The target was a thioredoxin family protein from Desulfobulbaceae. Its binding site lay mainly on two helices and the loops that follow them, and the binder was a nanobody, numbered here sequentially along its chain. All structures were computer models, and every effect on binding was predicted from them, not measured.

Target sequence: MALKLELFSSPACGKCDQVKKKLQKIADQSEGAIEFTVVNILQEMDYALKLGVLSTPAIAVNGKTAAFGLPDMEELEKILADHLTGGVE

Starting nanobody: QVQLAESGGGLVQPGGSLRLSCSASGGVSLNFYTGWYRQAPGKQRELVASILEGESTYTNYADSVKGRFTISRDNVEKRVYLEMNNLKPEDTAVYYCNARYKKGNYWGQGTQVTVSS

Backbone model:
Amino acid sequence: MALKLELFSSPACGKCDQVKKKLQKIADQSEGAIEFTVVNILQEMDYALKLGVLSTPAIAVNGKTAAFGLPDMEELEKILADHLTGGVE
Amino acid sequence: QVQLAESGGGLVQPGGSLRLSCSASGGVSLNFYTGWYRQAPGKQRELVASILEGESTYTNYADSVKGRFTISRDNVEKRVYLEMNNLKPEDTAVYYCNARYKKGNYWGQGTQVTVSS
């Protein structure tokens, strides 16, 4: 199963482009192991609230919130590696 | 049909060294996430080391092997290695290569490592 990676974004989010570029690059390098989508919080407000997303940017992995703000690349890579390590046997 | 193959296992004395190698076939690649796991008799399979290629290379090690084991990738030979130094009897296990590629989660057949005096 591909790892589901979601970035919660909004039009007013000045930092979202930076996070999006970082995540898109990793997803492209994953050769299909990561399925990356951007969720517009203004259009998916119920879903964002369900995950406890109150501000942008926020990152969810496999339907659970994993990070807020602007994590650096090492933090992002650690989050992804931890989820990939715990995968189905 | 096995798409990952491990090699380099064997019998060594305590304090010895081995280098395990993992290769892929059948269109599977080791370019993103590759992990080495081990399973001793009667125990659960555990992560030993993993390597993730993002913008940079991220590696992770089990506490029990830090400073003794090194995971690496050779992009020319298309292999992932586990260099094991200062081996201990507690390292005795079957070692498995794991890779994530597309929607698949691939495992090798395993290679036995035995550390015994």
């Amino acid at each position: 199963m591909a790892l589901k990676l979601e970035l919660f974004s909004s039009p007013a989010c000045g930092k979202c482009d930076q996070v999006k570029k970082k995540l898109q690059k990793i997803a492209d390098q994953s050769e299909g192991a990561i399925e990356f989508t951007v969720v517009n919080i203004l259009q998916e407000m119920d879903y964002a609230l369900k995950l406890g997303v109150l501000s942008t940017p926020a990152i969810a992995v496999n339907g659970k919130t994993a990070a807020f703000g602007l994590p650096d690349m090492e933090e992002l890579e650690k989050i992804l590696a931890d989820h990939l390590t715990g995968g189905v046997e | 049909q096995v798409q990952l193959a491990e090699s380099g296992g064997g019998l060594v004395q305590p304090g010895g060294s081995l280098r395990l190698s993992c290769s892929a076939s059948g269109g599977v690649s080791l370019n993103f996430y590759t992990g080495w796991y081990r399973q001793a008799p009667g125990k659960q399979r555990e992560l030993v080391a993993s390597i993730l290629e993002g913008e940079s290379t991220y590696t992770n090690y089990a506490d029990s092997v830090k400073g003794r084991f090194t995971i690496s990738r050779d992009n020319v030979e298309k292999r992932v290695y586990l260099e094991m130094n200062n081996l201990k009897p507690e390292d005795t296990a079957v070692y498995y290569c794991n890779a994530r590629y597309k929607k698949g989660n691939y495992w090798g057949q395993g290679t036995q490592v035995t550390v015994s005096s």

The first design made the edit L52R in CDR2, where the binder's Leu52 rested against Glu77 and Ala81 on a target helix. Predicted affinity fell sharply. No reliable binding arrangement emerged, perhaps because a long, charged side chain fitted poorly where leucine had covered a small nonpolar patch.

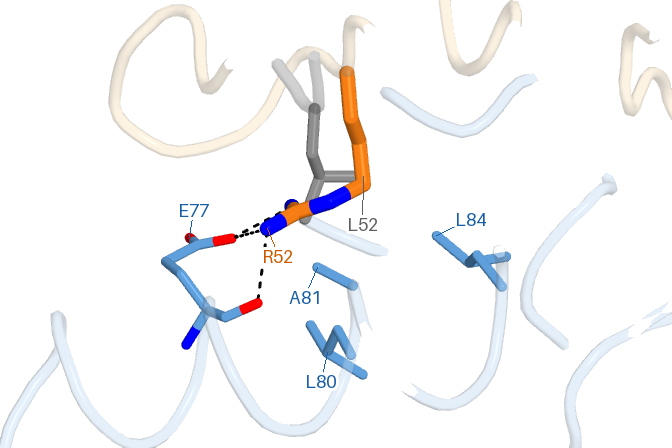
L52R near target Glu77, Leu80, Ala81 and Leu84, with the old side chain in gray, the new one in orange and the target's residues in blue. Each close-up shows one of several predicted models, with close polar atoms joined by dashes; a bond that most other predictions lack is treated as absent in the text.

The next design, L52R/S56W, also replaced the binder's Ser56, which hydrogen-bonded to target Glu77 through both backbone and side chain. It was a poorer predicted binder than the parent sequence. The drop was milder than with L52R alone, but without a dependable model the difference could not be explained.

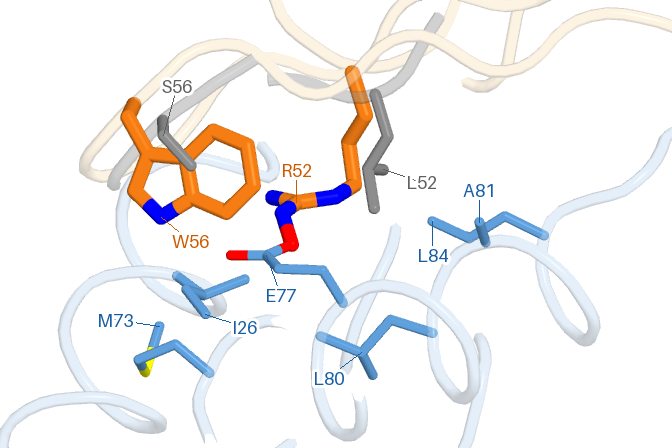
L52R/S56W with target Ile26, Met73, Glu77 and Ala81.

L52R/K102R paired the same leucine edit with one in CDR3, where Lys102 formed a main-chain hydrogen bond with target Glu31. It ranked far worse. Its placement was uncertain, and L52R alone could have accounted for the loss.

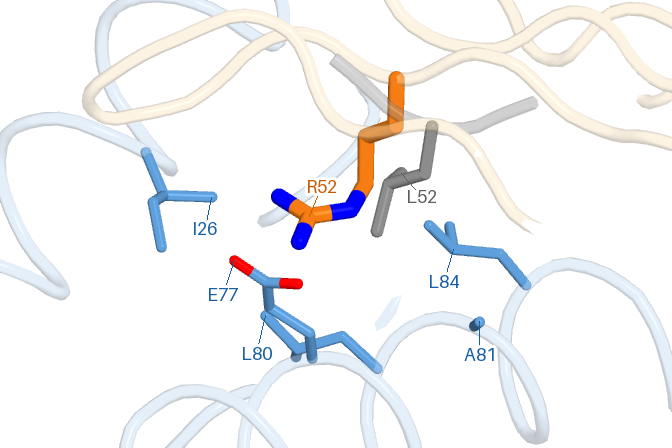
L52R with target Ile26, Glu77, Leu80, Ala81 and Leu84.

L52I exchanged the leucine beside target Glu77 and Ala81 for its isomer. This design was predicted to bind much worse and had no convincing bound geometry. Isoleucine is similarly hydrophobic but branches nearer the backbone, so the position probably depended on shape as well as nonpolar character.

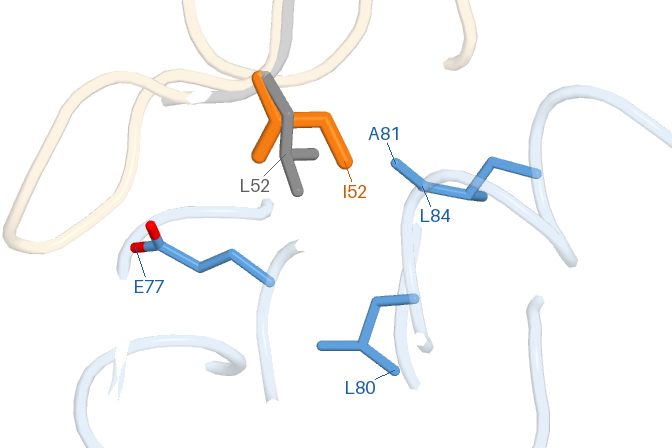
L52I beside target Glu77, Leu80, Ala81 and Leu84.

N31S/E55R altered two loops. In CDR1, Asn31 hydrogen-bonded to target Glu31, while in CDR2, Glu55 formed a salt bridge with target Lys25, touched Met73 and made a backbone hydrogen bond to Glu77. Predicted affinity dropped steeply. The complex could not be modelled reliably; arginine near Lys25 may have been repelled, but the two edits were not separated.

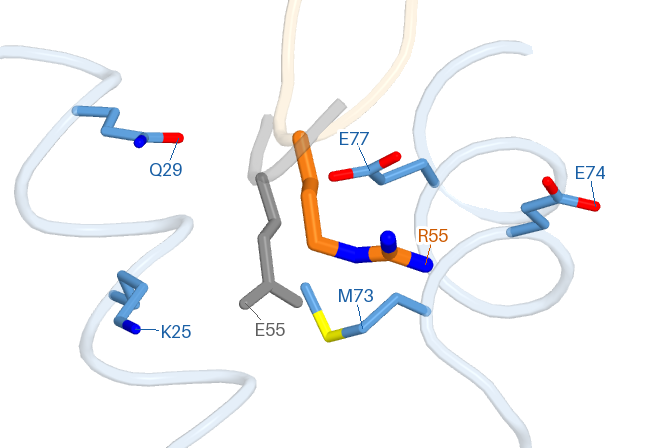
E55R among target Lys25, Gln29, Met73, Glu74 and Glu77.

Y101I replaced a CDR3 tyrosine that leaned on target Glu31. Predicted affinity was essentially unchanged, and the parent sequence was retained. Ile101 made no persistent contact, and the binder's Ser29, Asn31 and Lys102 lost their hydrogen bonds to Glu31. New bonds from CDR3 to the backbone of target Met1, Ala33 and Gly86 may have compensated.

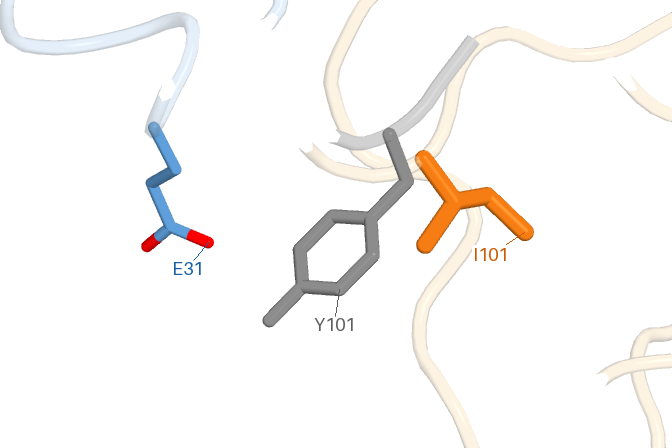
Y101I beside target Glu31.

S29G/Y33F removed two CDR1 hydroxyl groups. Ser29 had hydrogen-bonded to target Glu31, and Tyr33 had lain against Leu84 and Thr85, hydrogen-bonding to the latter. The result was a far poorer predicted binder, with no trustworthy placement. Either lost bond, or the flexibility of glycine, could have been responsible.

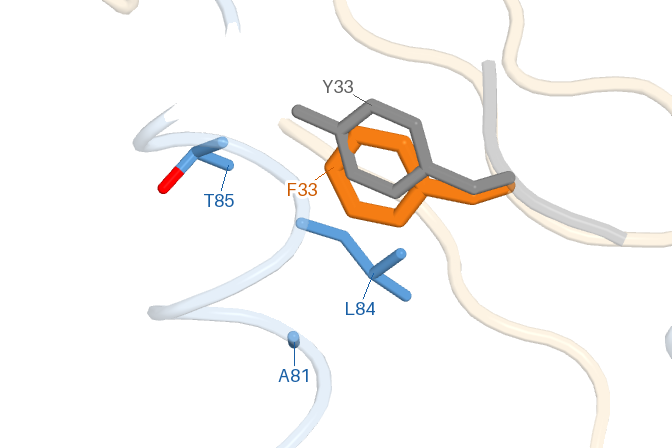
Y33F near target Ala81, Leu84 and Thr85.

F32W/K102D enlarged the CDR1 phenylalanine that nestled among target Ser30, Ala33, Ile34 and Leu84, and reversed the charge of the lysine backbone-bonded to Glu31. It ranked much worse. The models left its position unresolved, but tryptophan may have been too bulky, and aspartate may have been unfavorable beside Glu31.

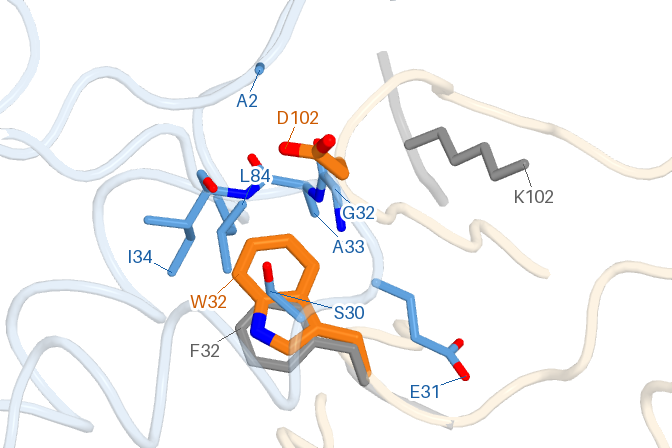
F32W/K102D, laid onto the earlier design's pose, with target Ser30, Glu31, Ala33, Ile34 and Leu84.

S56N/K103V changed the serine bonded to target Glu77 and a CDR3 lysine whose backbone bonded to that of target Met1. Predicted affinity fell heavily. No dependable complex was obtained to show which edit mattered, although backbone bonds can be disturbed when a new side chain alters a loop's conformation.

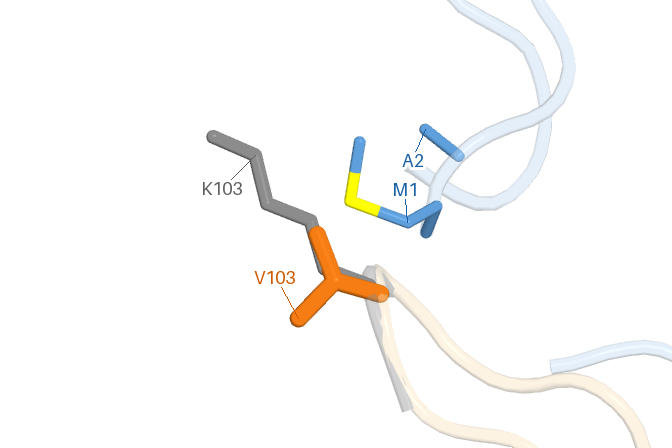
K103V near target Met1 and Ala2.

S56D changed only the serine beside target Glu77. This design was predicted to bind far worse. Its bound geometry was uncertain, but replacing a hydrogen-bond donor with a carboxylate next to a glutamate plausibly introduced repulsion.

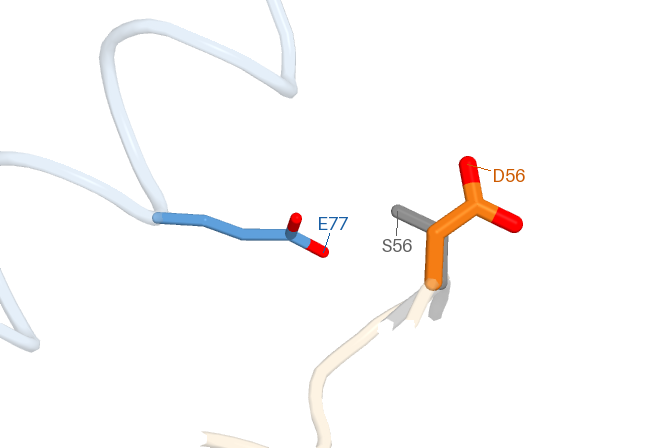
S56D beside target Glu77.

Y33W/E53F replaced the tyrosine at target Leu84 and Thr85, together with a CDR2 glutamate that only grazed Gln29. It ranked worse. Trp33 still covered both target residues but lacked the hydrogen bond to Thr85, while Phe53 remained marginal. The missing bond was a likely cause, consistent with S29G/Y33F, although neither design isolated it.

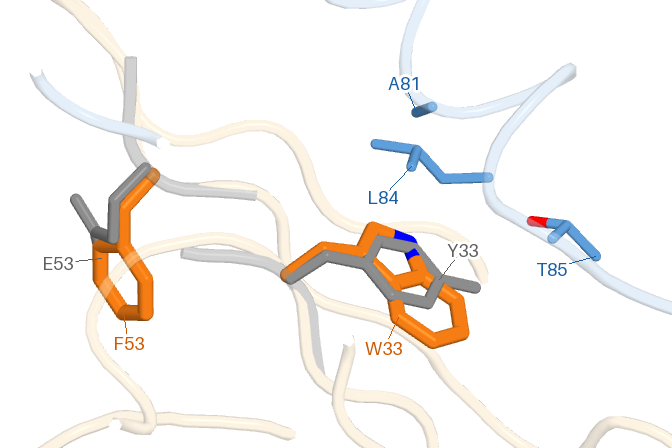
Y33W/E53F with target Ala81, Leu84 and Thr85.

E55F replaced the glutamate that paired with target Lys25 and touched Met73. Predicted affinity rose, and this design became the parent sequence. Phe55 gave up the salt bridge, kept the backbone hydrogen bond to Glu77 and lay against Lys22, Ile26, Met73, Leu76 and Glu77. Burying a ring on this largely nonpolar surface between the helices was probably worth more than an exposed ion pair.

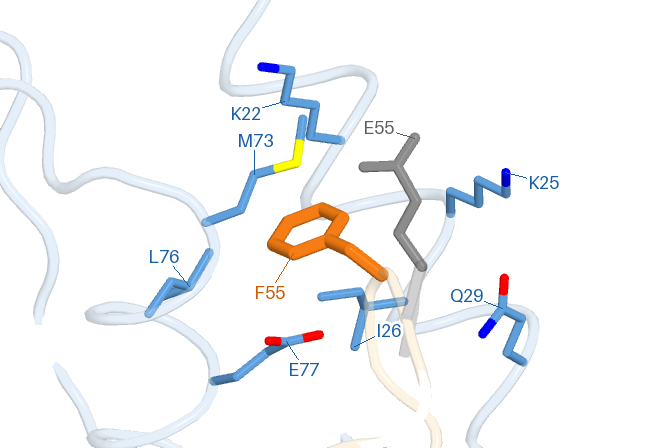
E55F among target Lys22, Lys25, Ile26, Met73, Leu76 and Glu77.

L52R/S56W was then applied to the new parent sequence, again replacing the leucine at target Glu77 and Ala81 and the serine bonded to Glu77. It was a much poorer predicted binder and could not be placed with confidence. Phe55 apparently could not offset these changes to its loop.

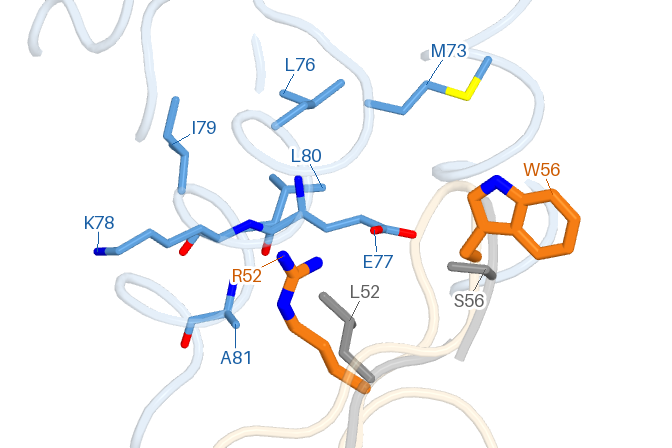
L52R/S56W, laid onto the earlier design's pose, with target Met73, Glu77, Lys78 and Ala81.

L52R/K102R was also repeated, changing that leucine and the lysine backbone-bonded to target Glu31. Predicted affinity fell sharply. Here the binder shifted: Arg52 only brushed Ala81, and Arg102 touched Ala33 and made main-chain bonds with Leu84 and Gly86. CDR2 gained bonds to target Lys25, but the binder's Phe32 left Ile26, Ala33 and Ile34 for Gln29. The new polar contacts seemed a poor exchange for that nonpolar packing.

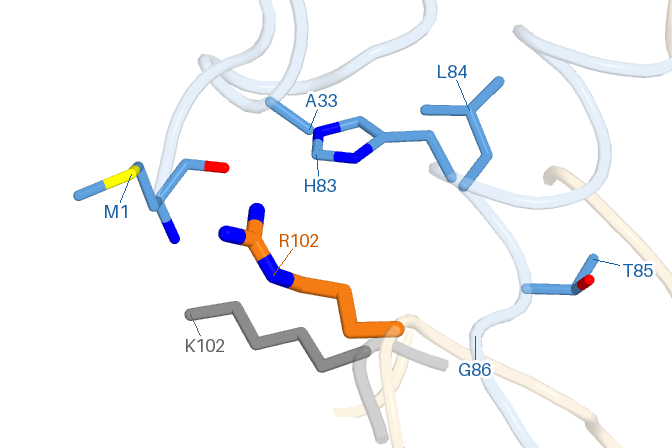
K102R, with the old binder laid onto the new pose, near target Ala33, Leu84, Thr85 and Gly86.

E53W/N98D altered two peripheral binder residues, Glu53 grazing target Gln29 and Asn98 in CDR3 grazing Gly86. It was predicted to bind better and became the parent sequence. Trp53 lay against Gln29 and bonded to it through the backbone, while Asp98 remained marginal. The binder's Lys102 gained a main-chain bond with target Ala33 and its Trp107 reached Gly86, although Ser56 lost its side-chain bond to Glu77. The benefit may have come from these small adjustments and could not be assigned to either edit from this design alone.

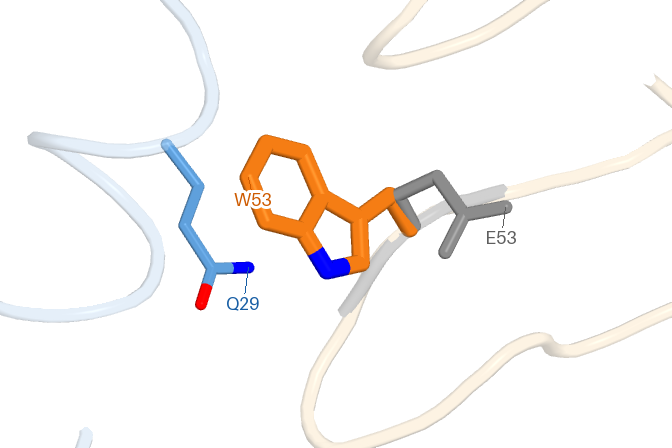
E53W beside target Gln29.

S29D/F32L changed the serine bonded to target Glu31 and the phenylalanine now contacting Ile26, Ser30, Ala33, Ile34 and Leu84. It ranked far worse. Asp29 held no lasting contact, Leu32 reached only Ser30 and Leu84, and the framework's Tyr37 rearranged its contacts around target Thr85. Repulsion from Glu31 and an underfilled pocket were both plausible causes.

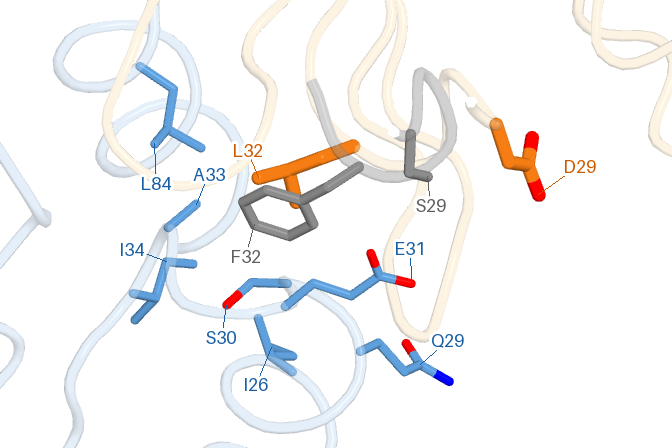
S29D/F32L with target Ile26, Ser30, Glu31, Ala33, Ile34 and Leu84.

W53E restored glutamate in place of the tryptophan lying against target Gln29. The design ranked about the same, so the parent sequence stood. Glu53 kept the backbone bond to Gln29, and Ser56 regained its side-chain bond to Glu77. The ring therefore seemed dispensable, which pointed to N98D as a source of the earlier gain, although its slight contact did not explain why.

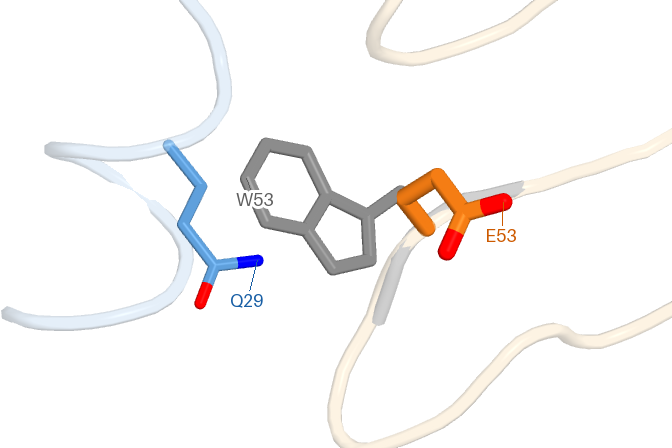
W53E beside target Gln29.

The best design overall carried E53W/E55F/N98D. It was a far better predicted binder than the starting nanobody, and its interface was modelled with confidence.

Final sequence: QVQLAESGGGLVQPGGSLRLSCSASGGVSLNFYTGWYRQAPGKQRELVASILWGFSTYTNYADSVKGRFTISRDNVEKRVYLEMNNLKPEDTAVYYCDARYKKGNYWGQGTQVTVSS

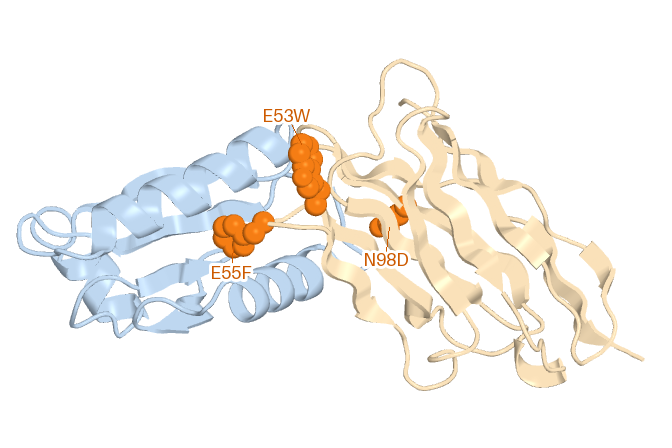
The final complex, with the target in pale blue, the binder in pale orange and the side chains that differ from the start as orange spheres.

The predictions favored a binder that filled the target's nonpolar patches with well-fitted side chains. The clearest cases were phenylalanine at binder position 55, against target Ile26, Met73 and Leu76, and leucine at position 52, against Glu77 and Ala81. Designs with several edits also supported keeping Phe32 near target Ile34 and Leu84, and Tyr33 with its hydrogen bond to Thr85. Around this core, the models favored serines at binder positions 29 and 56, main-chain bonds from CDR3 to target Met1, Glu31 and Ala33, and tentatively aspartate at position 98, while positions 53 and 101 tolerated the single edits tried. They argued against arginine or isoleucine at position 52, against an acidic residue at position 56 beside target Glu77 and, less certainly, against resizing Phe32 or placing acids near target Glu31.